The surface that this nanobody came to cover, on a STAS/SEC14 domain-containing protein from an Acidobacteriota bacterium, consists mainly of loops from the first part of the target chain and a helix near its C terminus. All structures here were computed, and every reported effect rests on how a structure prediction model rated the interface, with nothing measured.

The target sequence: MPTDFIKKHECGQQWTALERPDICRLTLQGKVTLEECRQINQAHLEYARDVPYFFYLIDLTSLEDLPPAVRKEASETVKLLPLRGTAVKNAPLRAKVLARLLLTASNLFRRGPEANPLVFVETEEEALAWYEKRRQQIGGEAAA

The starting nanobody: EVQLVESGGGLVQAGGSLRLSCVASGITLEKTMMAWYRQPPGNERDWVATIWRSWTSYADSVKGRFTVSRDNAKNTLYLQMNSLEPEDTATYYCWDGNNRIWGQGTLVTVSS

Backbone model:
């Protein structure tokens, strides 16, 4: 898979990037600090000015802790982002529960092509195949 | 008002090439996320390729055979299709992702 990035940000031990015009990659590891979270949020808001939508590709393999204050700020920012699908790679059970909780609120008022559905994958290839299906739904408003 | 007009479709033999065009008005392609989709006869519309600025992305089924590009001076989006296969038979549409506007489509038929 290509590793070229449109925009890449390293935020302490975390990193995020916009790639393939419409995929925002996010890798979280260890204990995420509030400062790291704010840098990530600012980067994602910047990406949102550049493209009409994007997908999340999130790697939580090495995440140890996401403190309550971090979860609150992340959740608030996610609501503002033009997300149309979230794939979480290699999430342990604990991280899966957390991802579901964080993303449930972002979907309360979004349906169909505008929704940000959540899937869990083991490989990046699985996520990419799923985004192809999502692109069909997003572009194919004819189904709605 | 945004308008997208596709052209360049037609009948071609397998292994052949075609270049599709999508002329845009009411938007500036350089600042717009654009895509090509295709709808095979009797099937759902499939994503083919996306272009934004200098970055491109392709569906697995066309990677290496199709190239999306843009001429900013002519405000025209292109899809170069090489090594065409009968499975590429479809109506091809350009799509403005920012305004969610479709063109009318151009039919490509690839014969054996």
């Amino acid at each position: 898979m290509p590793t070229d990035f449109i925009k890449k940000h390293e935020c302490g031990q975390q990193w995020t990037a916009l790639e393939r015009p419409d995929i925002c990659r996010l890798t979280l590891q260890g204990k995420v600090t509030l400062e790291e979270c704010r840098q990530i949020n600012q980067a994602h808001l910047e990406y949102a000015r550049d493209v009409p939508y994007f997908f999340y590709l999130i790697d939580l393999t090495s995440l140890e802790d996401l403190p309550p204050a971090v979860r609150k700020e992340a959740s608030e920012t996610v609501k503002l982002l033009p997300l149309r699908g979230t794939a979480v790679k290699n999430a342990p059970l604990r991280a899966k529960v957390l991802a579901r909780l964080l993303l449930t609120a972002s979907n309360l008022f979004r349906r169909g092509p505008e929704a940000n559905p959540l899937v869990f994958v083991e490989t990046e290839e699985e996520a990419l195949a799923w985004y192809e299906k999502r692109r069909q739904q997003i572009g194919g408003e004819a189904a709605a | 008002e945004v308008q997208l007009v596709e052209s360049g479709g037609g009948l071609v033999q397998a292994g052949g090439s075609l270049r599709l065009s999508c002329v845009a008005s009411g938007i500036t392609l350089e600042k717009t996320m654009m895509a090509w989709y295709r709808q095979p006869p009797g099937n759902e519309r499939d994503w083919v390729a996306t272009i934004w600025r200098s970055w491109t992305s392709y569906a697995d089924s066309v990677k290496g055979r199709f190239t999306v590009s843009r001429d900013n001076a002519k405000n025209t989006l292109y899809l170069q299709m090489n090594s065409l296969e009968p499975e590429d038979t479809a109506t091809y549409y350009c799509w403005d992702g920012n305004n969610r506007i479709w063109g009318q489509g151009t039919l490509v038929t690839v014969s054996s």

Residues are numbered sequentially along each chain, without an antibody numbering scheme. In each round, a script made one substitution in the current lead, meaning the best design up to that point.

Round 1 changed N to S at position 98, in the binder's CDR3 loop, and gave a poorer predicted binder. Neither the starting design nor the variant could be placed on the target with confidence, so no contacts explain the difference. The starting design remained the current lead.

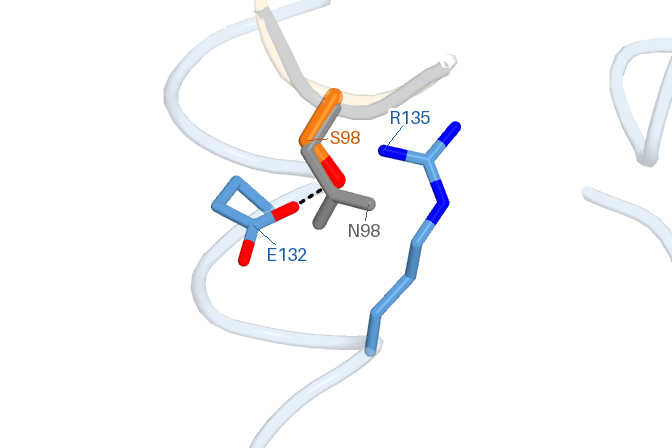
N to S at binder position 98 near target E132 and R135, with the old binder laid onto the new pose, the old side chain gray, the new one orange and target residues blue. Each close-up shows one of several predicted models, with close polar atoms joined by dashes; the text goes by what most predictions agree on, which may be fewer bonds.

Round 2 changed S to T at position 57, in CDR2. The result was a far better predicted binder and became the current lead. The nanobody now had a credible placement, in which T57 just grazed target R20, P21 and R135. Threonine keeps serine's hydroxyl but adds a methyl group and favors an extended backbone. It may have steadied this part of the binder, since such light contacts hardly explain so large a gain.

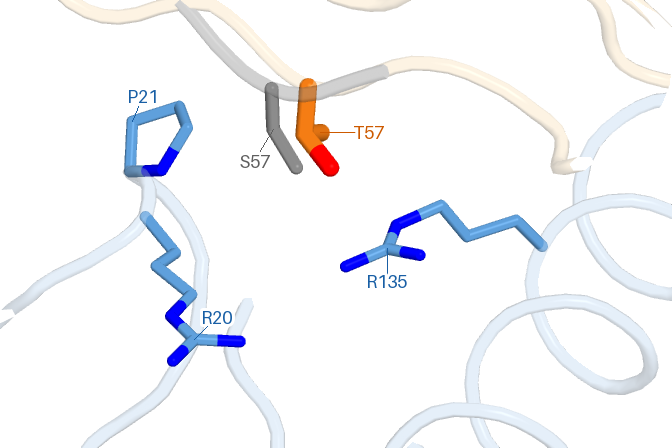
S to T at binder position 57, with target R20, P21 and R135.

In round 3, M to F at position 33, in CDR1, produced a better predicted binder and was carried forward. The methionine had rested against target P21, V51, P52 and Y53. Phenylalanine kept those neighbors and added D22, while binder W52 gained a hydrogen bond to the backbone of target D50. Prolines and tyrosines make good partners for an aromatic ring, which probably fitted this patch more snugly than a flexible chain.

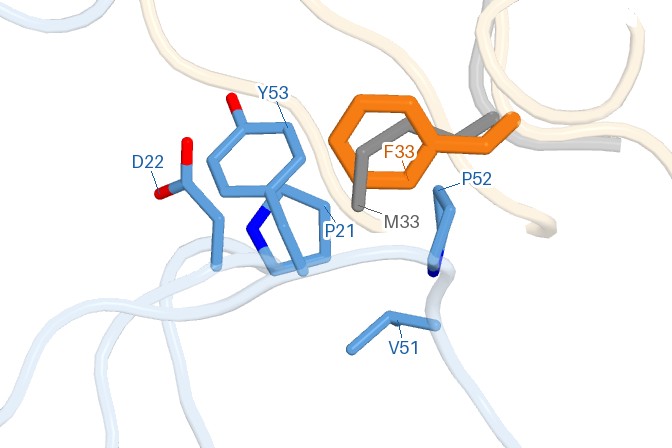
M to F at binder position 33, among target P21, D22, V51, P52 and Y53.

Round 4 tried W to V at position 55, in CDR2, and the variant was set aside as a poorer predicted binder. Tryptophan had leaned on target I6, whereas valine touched I6, R20 and P21. Having more neighbors need not mean a better fit, and the broad indole ring may have covered I6 more effectively.

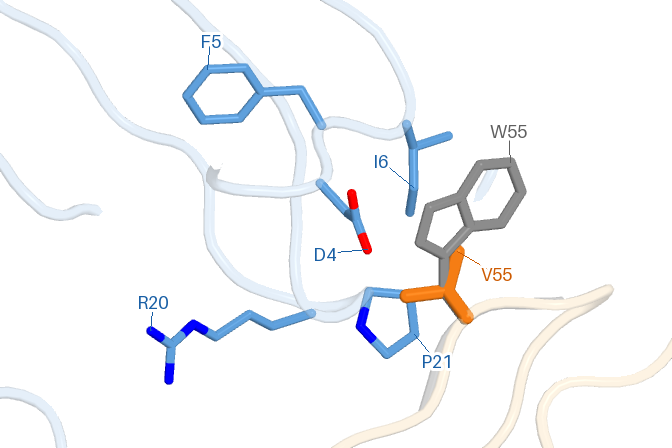
W to V at binder position 55, with target D4, F5, I6, R20 and P21.

With W to N at position 52, also in CDR2, round 5 yielded a far poorer predicted binder. The tryptophan had lain across target I6, P21, D50 and V51, besides hydrogen bonding to the D50 backbone. With asparagine, the model could no longer dock the nanobody reliably. A small polar amide presumably could not replace that much nonpolar surface, and W52 stayed.

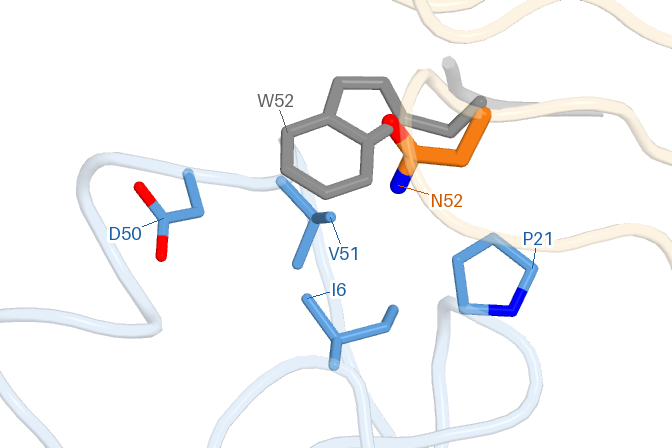
W to N at binder position 52, with the variant laid onto the earlier pose beside target I6, P21, D50 and V51.

Round 6 changed G to V at position 97, in CDR3. This was a better predicted binder and took over as the current lead. Glycine had only brushed target P52, but valine sat against both P52 and Y53, likely filling an empty space beside their rings. Elsewhere, binder W55 picked up contact with target P21, and binder W52 lost its hydrogen bond to target D50, which suggests that this bond was dispensable.

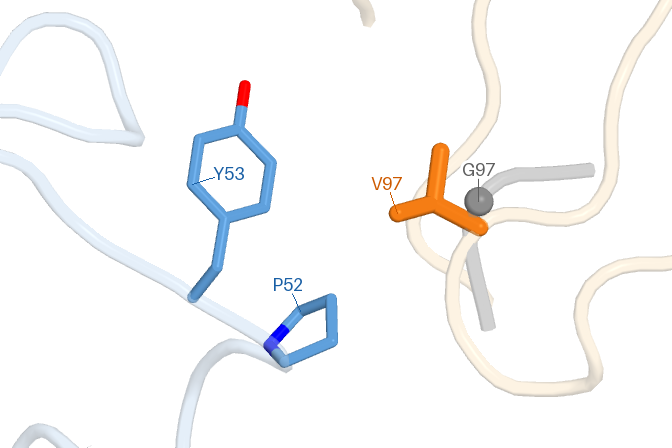
G to V at binder position 97, next to target P52 and Y53.

The substitution in round 7, A to T at position 59 in CDR2, made a poorer predicted binder and was dropped. Alanine had scarcely reached E132 on the target helix, and threonine formed a hydrogen bond to it. The contacts alone do not explain the decline, although an exposed hydrogen bond often earns little because both partners must give up water to make it.

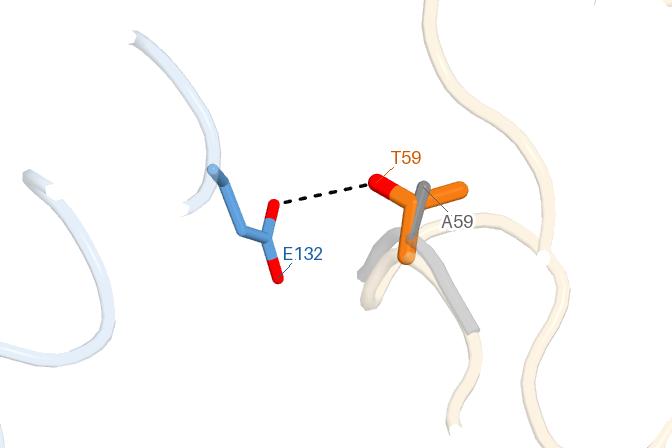
A to T at binder position 59, next to target E132.

Round 8 changed V to T at position 97, and the nanobody became a far poorer predicted binder. Valine's fit against target P52 and Y53 gave way to an uncertain placement of the whole binder. Threonine has nearly the same shape, with a hydroxyl in place of a methyl, so polarity was the likely problem. The current lead kept its valine.

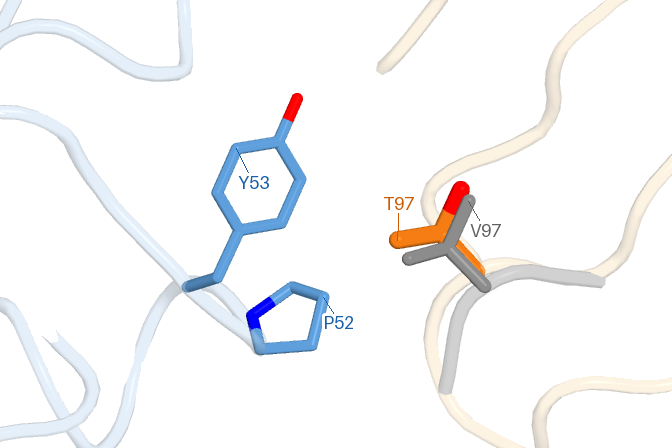
V to T at binder position 97, with the variant overlaid on the earlier pose near target P52 and Y53.

In round 9, F to V at position 33 gave a much poorer predicted binder, which was discarded. In the current lead, the ring lay against target P21, V51, P52 and Y53, while the variant had no dependable pose. Valine is also hydrophobic, but it was probably too short to span the two target loops.

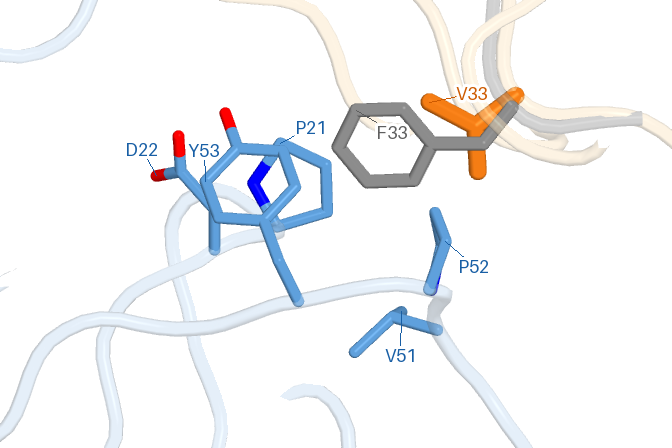
F to V at binder position 33, with the variant laid onto the earlier pose among target P21, D22, V51, P52 and Y53.

Round 10 tested V to I at position 97. It was a far poorer predicted binder, so valine was retained. Both side chains contacted target P52 and Y53, which leaves the loss unexplained by the contacts. One possibility is that the space suited valine closely enough for a single extra carbon to strain the fit.

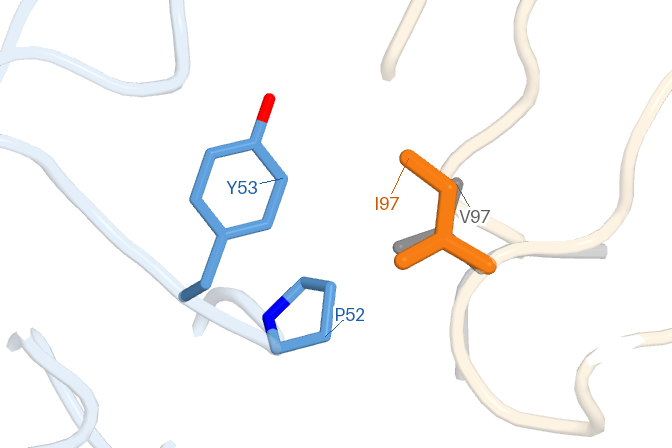
V to I at binder position 97, with target P52 and Y53.

T to F at position 50, in CDR2, came in round 11 and left a far poorer predicted binder. The threonine had nestled against target P21, and with phenylalanine no convincing complex emerged. Binder F33, W52 and W55 already surrounded that proline, so another ring may have overcrowded it. The current lead was unchanged.

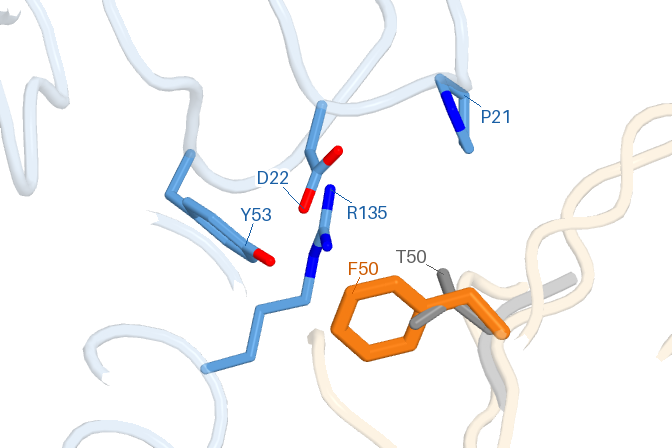
T to F at binder position 50, with target P21, D22, Y53 and R135.

Round 12 changed N to V at position 98, making a much poorer predicted binder that was not kept. Asparagine and valine each rested on target P52, so the contacts offer no clear cause. Asparagine tolerates backbone turns that most residues adopt less readily, and a role in shaping CDR3 would also fit the earlier result with serine.

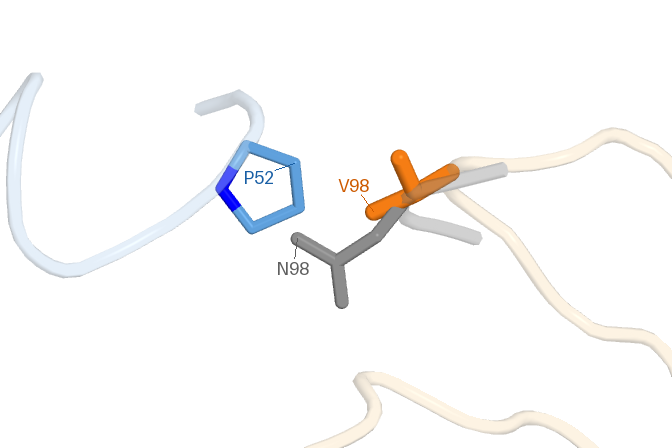
N to V at binder position 98, beside target P52.

For round 13 the substitution was F to L at position 33, and the outcome was a far poorer predicted binder. Where phenylalanine had bridged target P21, V51, P52 and Y53, leucine left the binder's position in doubt. Leucine is larger than valine but still lacks a flat aromatic face, which may be what these target rings favored. F33 remained.

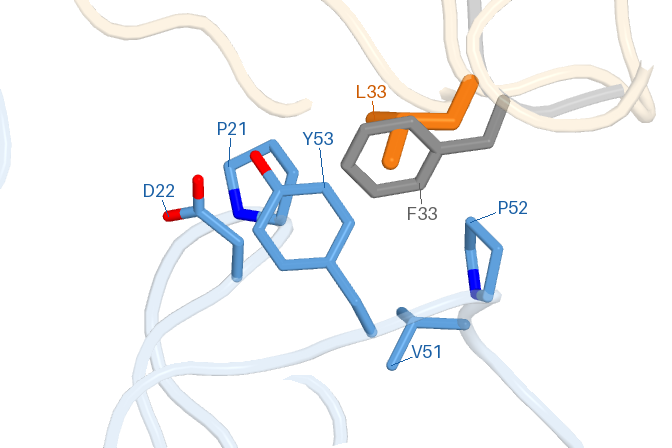
F to L at binder position 33, with target P21, D22, V51, P52 and Y53.

Round 14 changed F to W at position 33. This too was a far poorer predicted binder, and the current lead stood. The model lost confidence in the complex that had held phenylalanine against the target loops around P21 and P52. Aromatic character alone was apparently insufficient, and the double ring was probably too bulky for the site.

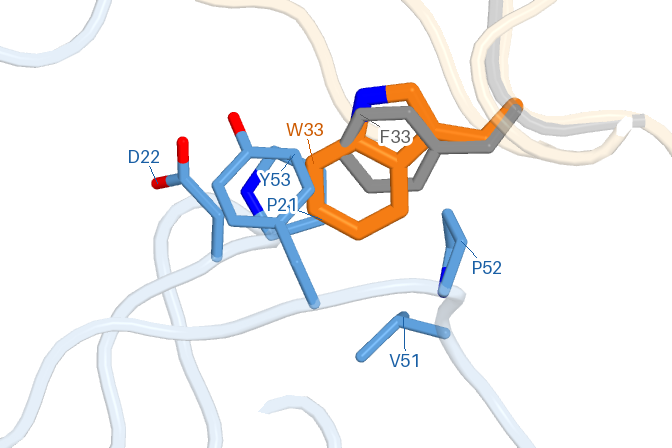
F to W at binder position 33, with the variant overlaid on the earlier pose among target P21, D22, V51, P52 and Y53.

In round 15, W to K at position 55 resulted in a far poorer predicted binder and was rejected. Lysine preserved tryptophan's contacts with target I6 and P21 and added a salt bridge to D4, but binder W52 lost touch with target I6. An exposed charge pair seemingly could not make up for reduced nonpolar coverage. As with valine here, the result pointed to the value of a broad ring.

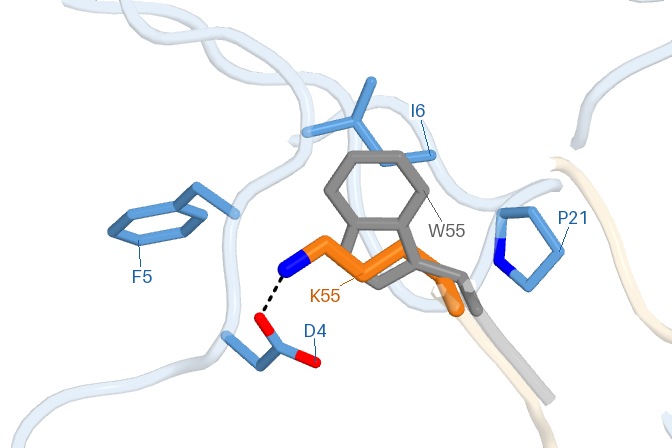
W to K at binder position 55, with target D4, F5, I6 and P21.

Round 16 tried W to G at position 52, which made a much poorer predicted binder and went no further. The tryptophan had covered target I6, P21, D50 and V51. Glycine made no consistent contact, and the nanobody adopted a different pose. Together with the asparagine variant, this suggested that W52 helped fix the binder's orientation.

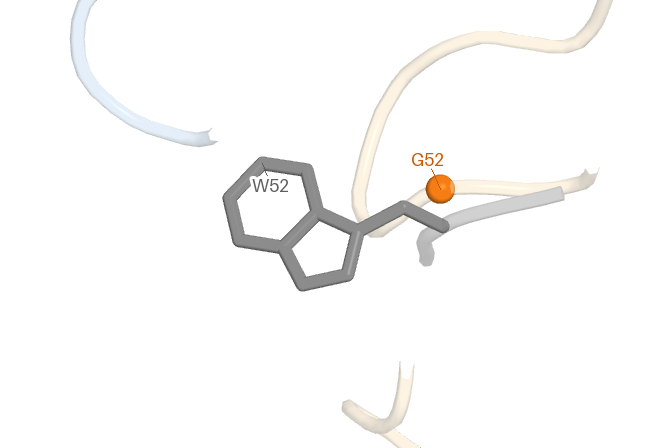
W to G at binder position 52, with the old binder laid onto the new pose and no target residue near enough to draw.

Round 17 changed T to R at position 57. The variant was a far poorer predicted binder, and threonine stayed. Its light contacts with target R20, P21 and R135 had no counterpart in the variant, which could not be reliably positioned. A long, positive side chain between two target arginines plausibly brought both repulsion and crowding.

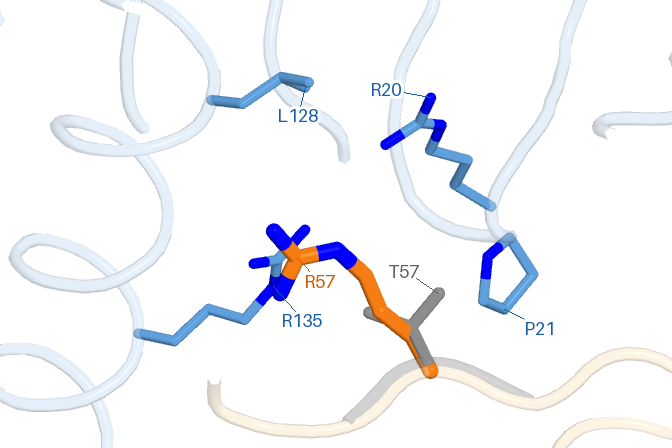
T to R at binder position 57, with the variant laid onto the earlier pose near target R20, P21, L128 and R135.

In round 18, R to Y at position 100, in CDR3, gave a better predicted binder that became the current lead. The arginine had formed a salt bridge with target E114 but also sat near the positive charge of target R84. Tyrosine instead settled against A142 on the target helix. Relief from repulsion, the new nonpolar contact or both may have outweighed the lost salt bridge.

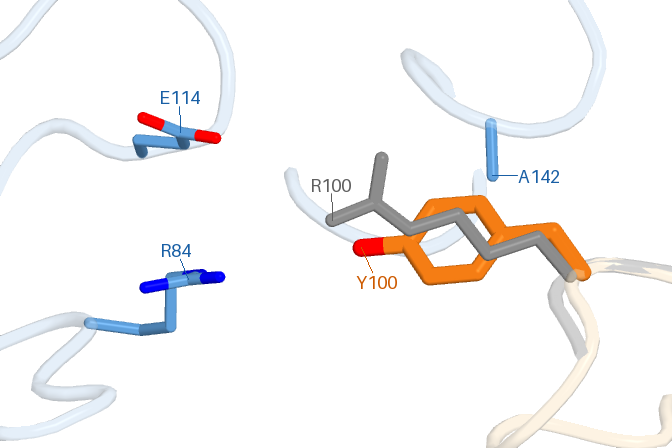
R to Y at binder position 100, with target R84, E114 and A142.

That design was the best overall. It carried S to T at position 57, M to F at position 33, G to V at position 97 and R to Y at position 100, and it was a far better predicted binder than the start, with a confidently modelled interface.

The final nanobody: EVQLVESGGGLVQAGGSLRLSCVASGITLEKTFMAWYRQPPGNERDWVATIWRSWTTYADSVKGRFTVSRDNAKNTLYLQMNSLEPEDTATYYCWDVNNYIWGQGTLVTVSS

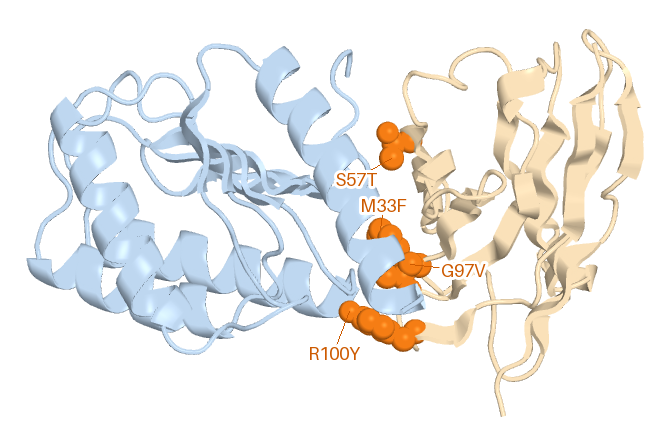
The whole final complex, with the target pale blue, the binder pale orange and side chains that differ from the start as orange spheres.

Against this target, the predictions favored closely fitted, mostly nonpolar side chains around the loops bearing target P21 and P52. On the binder, that meant phenylalanine at 33 between the loops, tryptophans at 52 and 55 over target I6 and P21, and valine at 97 against target P52 and Y53. Compact threonines were preferred at binder positions 50 and 57, and asparagine at 98.

Along the target helix, the predictions favored tyrosine over arginine at binder position 100. Binder W95 in CDR3 and framework residues Y37, R45, W47 and W102 also covered the stretch from target E132 to A143, with hydrogen bonds from binder Y37, D46 and D60, though none of these positions was varied.

The changes to avoid, as far as these predictions went, were shrinking the binder's aromatics at 33, 52 and 55, enlarging F33, T50 or V97, making position 97 polar, and placing a positive charge beside the target's arginines. Designs that gained a hydrogen bond at 59 or a salt bridge at 55 still fared worse, so the predictions favored matching size and shape over adding polar contacts.